Interviewer: The target is a response regulator receiver domain-containing protein from the Rhizobium/Agrobacterium group: MKRPTILLLEDQPLVSWDVEEMLRDAGLGEAVMMASCRDAEAWLVDRSPDAAVLDIFLRDGECVEIAETLVRRNIPFVVHSAHSEPSDAHAVFLHGQWISKPADPTELLHAIRLCLLQAHCA

The starting nanobody, numbered sequentially along its chain, is: QVQLVESGGGLVQAGGSLRLSCAASGAKYPFLSMTWFRQAPGKEREFVAAVNLNFGITTYLPSVKGRFTISRDNAKNTVYLQMSSLKPEDTAVYYCGGLRFDEDDSDKLYTYWGQGTQVTVSS

In silico complex, binder last:
């Protein structure tokens, strides 16, 4: 009965609510929505999500440390970014699935489902 | 000492194929992901392909998608880039990188880079 927790790191409110609604409608899990790297870092101190959806660039900077924490804890994630090409400065994010903004809702849901399946099989 | 060594580069005619290898040695811990970048003369380094070794997720530069395949040997210490339908525009030095835990501090992640292997595609 426990629903998966999905960390959603996104600072554009309409994008964040659209993704949360999509997750809820699909029954995939409960979104924990964070708009800043600092807030997500605080949440992660004593908690782990089952999967995450990350934007690389937020108002308070790049969330490299968030991605490193997720990799260290073996938590799968989707990178949902306006940038279409990774750079070597973002090497840790290459550990996740990349979905360009704006995302086809079907493609984004599929990527999140894959993350949740990987979390159960890991 | 953790080392990444690329091999398999060379001269090939357009439309041909090459398989690049990235062999890891001296690593106490397995790599978590492996990446290929390339750099042509006078150009910035460009992402080519990556694989998440824990989950098998692959990512490709759009211009190589369908032509290049990143894969892993069953030995788990070697990653390959199979390149097909090569074009002169693919001419570059190809570098592999690997993300893993630091040898002395398992809480710290570090990216290791190789020295590169030259690929030249003639028309």

Designer: All structures and binding effects here are model predictions, so experiments might show something different.

Interviewer: The first design makes the swap L32F in the binder's CDR1. The start has no reliable placement on the target, so L32 has no contacts to describe. Does the swap strengthen binding?

Designer: No, predicted binding gets weaker. This design can't be placed reliably either, so contacts offer no explanation.

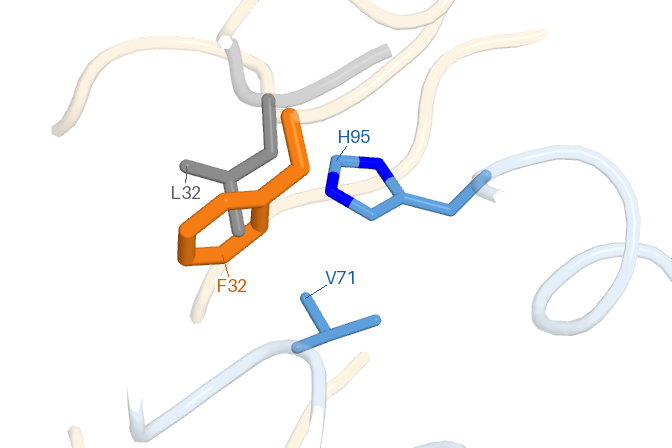
L32F is shown near target V71 and H95, with the old side chain gray, the new one orange and target residues blue. In every panel, a dashed line is a polar contact in that particular model; only those that persist from model to model count as bonds in the text.

Interviewer: Again from the start, T35L changes another CDR1 residue with unknown contacts. What is the binding consequence?

Designer: Improvement, and a large one in the predictions, making this the running best. The binder now settles into place with L35 against target L94. Replacing a small polar side chain with a longer hydrophobic one probably covers that leucine better.

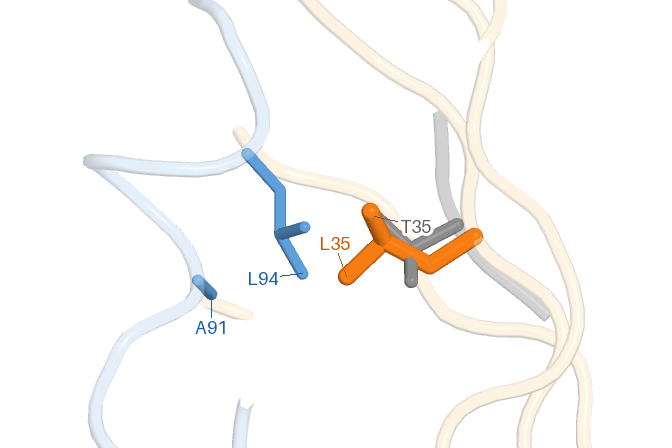
T35L is shown with target A91 and L94.

Interviewer: With L35 kept, L32F comes up again. Here the backbone of L32 hydrogen-bonds to target H95. Where does this design stand relative to the running best?

Designer: Behind it, as modelled. F32 keeps the backbone bond and rests against target V71 and H95, while binder N54 gains a hydrogen bond to target N74. These added contacts don't explain the decline.

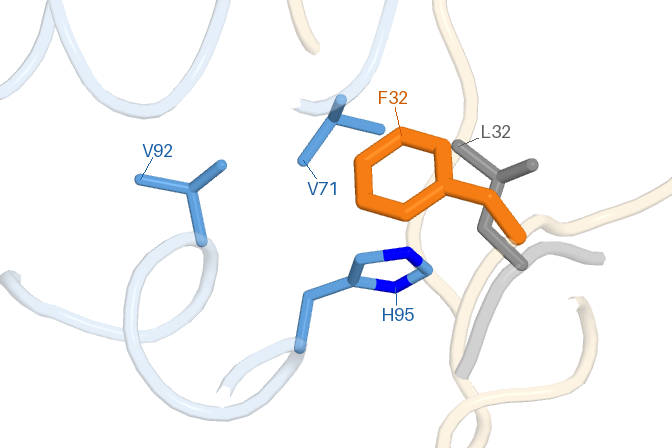
L32F is shown with target V71, V92 and H95.

Interviewer: Next, L35T reverts the leucine touching target L94, and D102S changes a CDR3 residue with no lasting target contact. Gain, loss or neutral?

Designer: A predicted loss. T35 still touches L94, and S102 stays unengaged. Binder F55 gains contact with target N74, while binder N54 loses contact with target H95. Poorer hydrophobic coverage at 35 would fit the earlier result, but D102S may contribute.

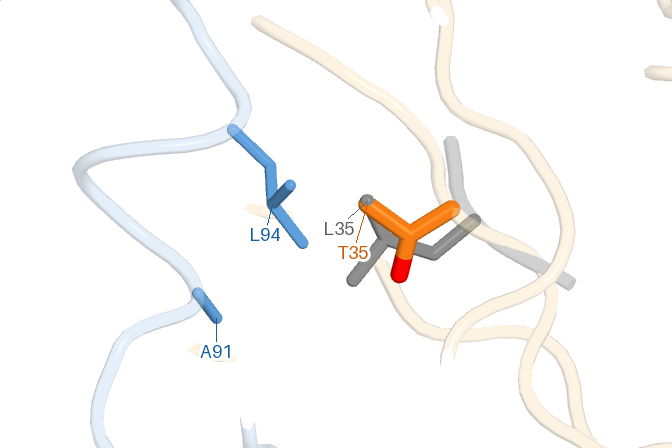
L35T is shown with target A91 and L94.

Interviewer: S33 in CDR1 hydrogen-bonds to target H95. Does S33Q bind less well than the running best?

Designer: Yes, far less well in the predictions, with no dependable binding arrangement. Glutamine can also form hydrogen bonds, but it may be too long for the space serine occupies.

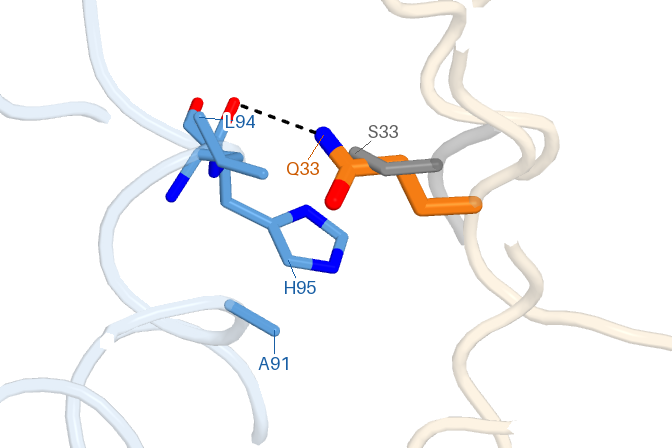
S33Q is shown with target A91, L94 and H95.

Interviewer: S33K replaces that same partner of target H95 with lysine. Does it strengthen binding?

Designer: No, computed binding gets much weaker, and the binder's placement becomes uncertain. A long, charged side chain probably fits poorly where a small hydroxyl meets the histidine.

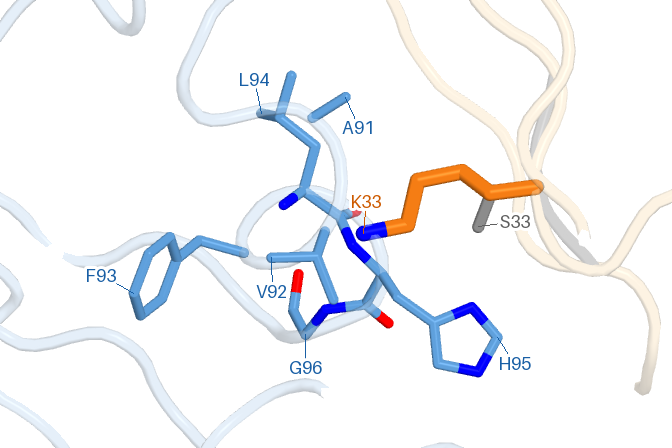
S33K is laid onto the earlier design's pose, near target A91 through G96.

Interviewer: Now L32F comes with T59N in CDR2. L32 has its backbone bond to target H95, and T59 leans on target W98. A verdict on the consequence?

Designer: Improvement, by prediction, and both swaps join the running best. F32 touches target V71 and H95. N59 hydrogen-bonds to the target backbone at L94, G96 and W98, and nestles against L94 and W98. Binder N54 and F55 both gain contact with target N74.

Since L32F alone falls behind, T59N appears to make the difference. Its amide can both donate and accept hydrogen bonds, which likely suits this exposed backbone.

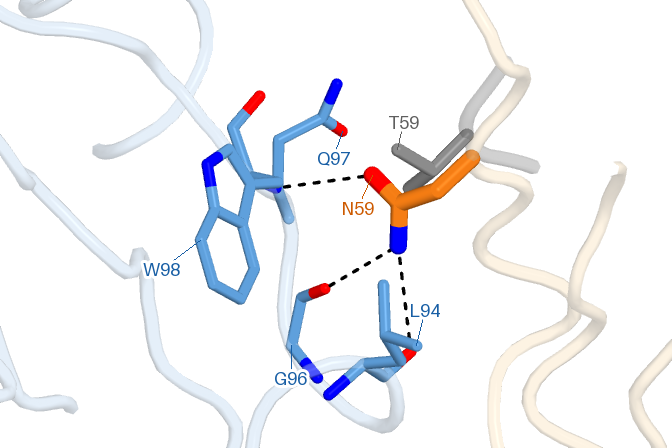
T59N is shown with target L94, G96, Q97 and W98.

Interviewer: N54 in CDR2 now hydrogen-bonds to target N74 and touches H95. Where does N54L stand against the running best?

Designer: Behind it in predicted binding. L54 touches target N74, but its side chain can't hydrogen-bond, and binder F55 loses its own contact there. That asparagine seems to prefer a polar partner.

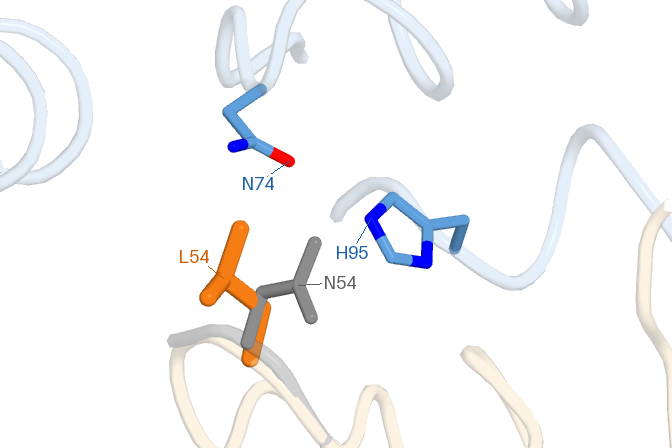
N54L is shown with target N74 and H95.

Interviewer: Next door, binder F55 lies against target N74, P76 and Q118. Is F55N a gain, a loss or neutral?

Designer: A large computed loss, leaving no trustworthy placement. A broad aromatic ring suits a proline surface, and a small amide probably can't cover the same patch.

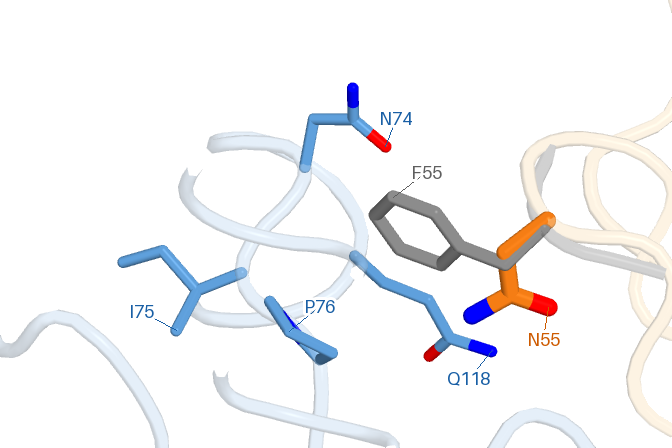
F55N is laid onto the earlier design's pose, near target N74, I75, P76 and Q118.

Interviewer: Y29R changes a CDR1 residue with no persistent contact, while N54L again removes the amide beside target N74 and H95. Does this pair bind less well?

Designer: No, it is predicted to bind about as well, and the running best stays unchanged. L54 touches target N74, and binder framework residue R45 gains a salt bridge to target D88. Y29R seems to offset the cost of N54L, perhaps indirectly, since R29 makes no steady contact itself.

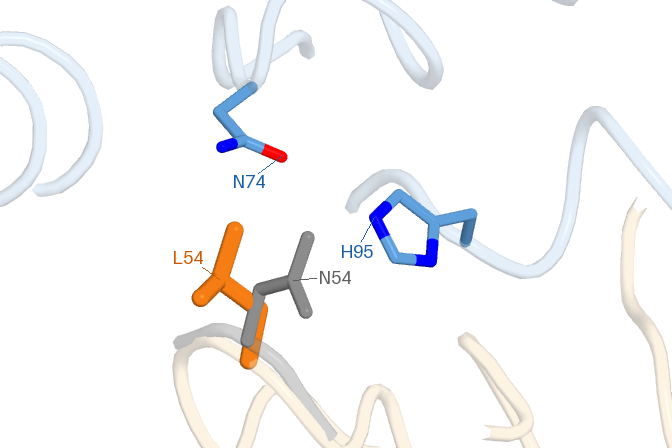
N54L, from the design with Y29R, is shown with target N74 and H95.

Interviewer: N52 in CDR2 sits against target H95, hydrogen-bonding to both its backbone and its side chain. Does N52T strengthen binding?

Designer: No, modelled binding gets far weaker, and no clear binding mode remains. Threonine is shorter and branched, so it probably can't reproduce the amide's hold on the histidine.

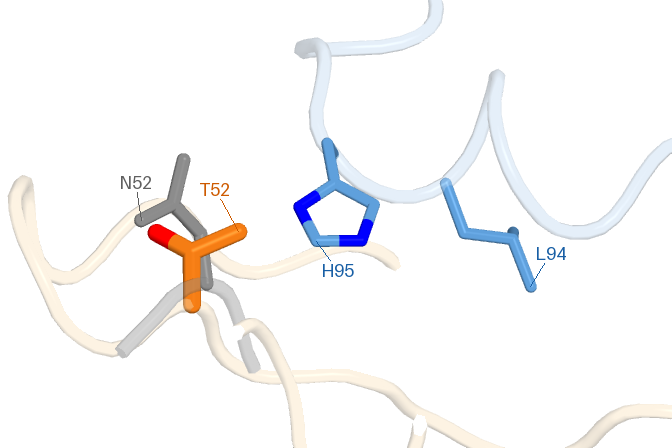
N52T is shown with target L94 and H95.

Interviewer: F55Q replaces the ring on target N74, P76 and Q118, and N59I replaces the amide bonded to the target backbone at L94, G96 and W98. The consequence?

Designer: Decline, and a steep one as predicted, with the binder's position unresolved. Glutamine lacks the aromatic face and isoleucine lacks side-chain hydrogen bonding, so either or both could be responsible.

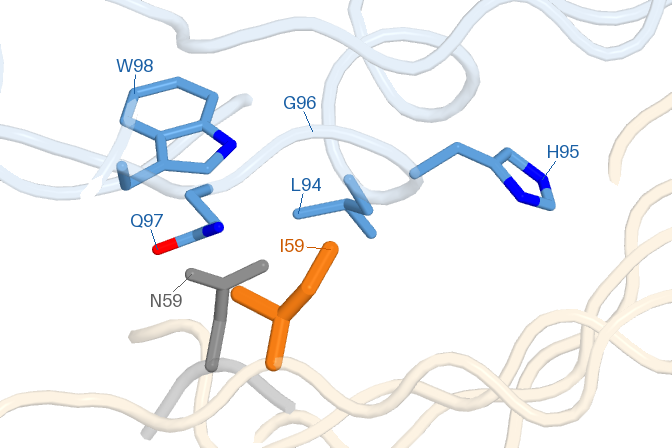
N59I is shown with target L94 through W98.

Interviewer: F55H and N59Y change those same residues, facing the target's P76 patch and the backbone around G96. Where does this design stand?

Designer: Far behind the running best in the predictions, without a credible docked arrangement. Histidine may be too polar at 55, or tyrosine too bulky at 59, but their effects can't be separated.

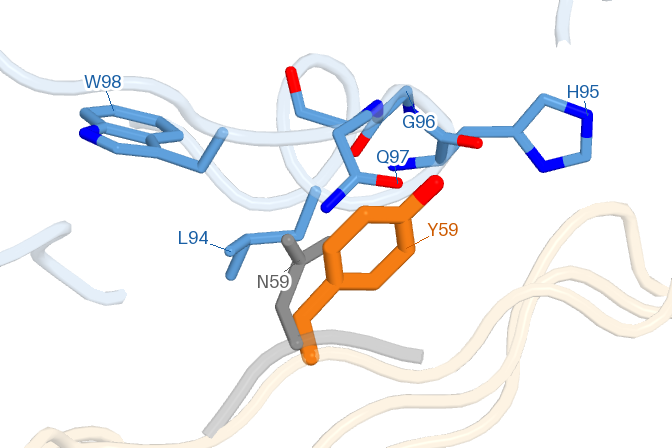
N59Y is laid onto the earlier design's pose, near target L94 through W98.

Interviewer: R100 in CDR3 has no consistent contact with the target. Is R100G a gain, a loss or neutral?

Designer: A predicted gain, and it becomes the running best. G100 has no steady contact either, but binder R45 gains a salt bridge to target D88, and binder L109 meets target R72. Removing a bulky, charged side chain may let the loop settle more favorably.

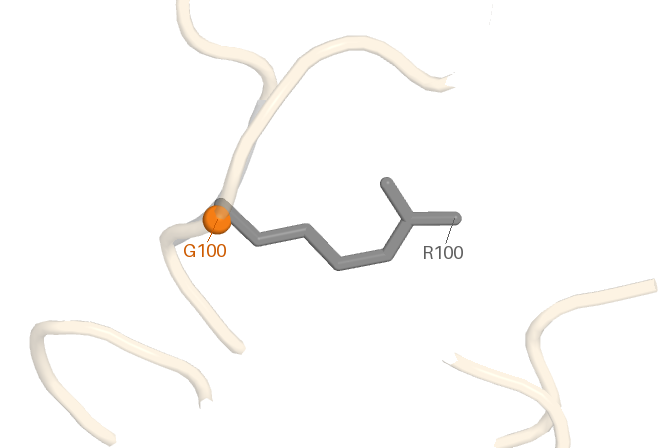
R100G is shown with no target residue close enough to be drawn.

Interviewer: With G100 kept, N59D changes the amide bonded to the target backbone, and F101L changes a CDR3 ring resting on target R72. Does this design bind less well?

Designer: Yes, far less well as computed, and its placement is unreliable. Aspartate adds a charge and can't donate hydrogen bonds to backbone carbonyls, while leucine lacks an aromatic face for arginine. Either could matter.

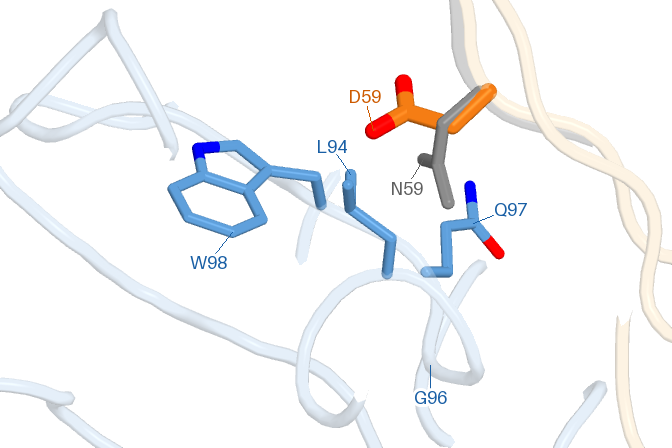
N59D is laid onto the earlier design's pose, near target L94, G96, Q97 and W98.

Interviewer: S33R replaces the binder serine that hydrogen-bonds to target H95. Does it strengthen binding?

Designer: No, binding is expected to be much weaker, with no settled pose. As with glutamine and lysine, the likely problem is too little room for a long side chain.

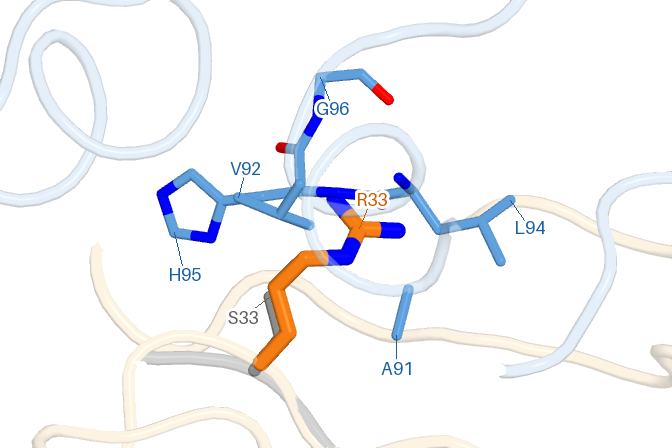
S33R is laid onto the earlier design's pose, near target A91, V92, L94, H95 and G96.

Interviewer: Which design is best overall?

Designer: The one carrying L32F, T35L, T59N and R100G. It has a confidently modelled interface and is predicted to bind far better than the start. Its sequence is: QVQLVESGGGLVQAGGSLRLSCAASGAKYPFFSMLWFRQAPGKEREFVAAVNLNFGITNYLPSVKGRFTISRDNAKNTVYLQMSSLKPEDTAVYYCGGLGFDEDDSDKLYTYWGQGTQVTVSS

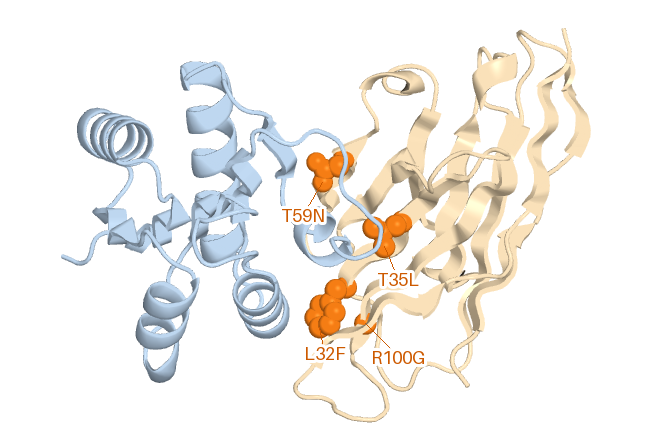
The final complex is shown with the target pale blue, the binder pale orange and side chains that differ from the start as orange spheres.

Interviewer: What does this target want from a binder?

Designer: The predictions favor hydrophobic cover for target L94, supplied by binder L35 with framework residues F37 and F47. Beside that, they favor compact polar side chains: binder S33 and N52 for target H95, and binder N59 for the neighboring target backbone.

Further out, they favor phenylalanine at binder 55 against target P76 and, less strictly, asparagine at 54 for target N74. In the best model, binder F101 and L109 meet target R72, binder R45 pairs with target D88, and glycine at 100 seems to help indirectly. F32 is carried along without evidence that it helps by itself.

The predictions argue against long side chains at binder 33, threonine at 35 or 52, and a small polar residue at 55. Replacing N59 also looks risky, although those swaps always come paired with another.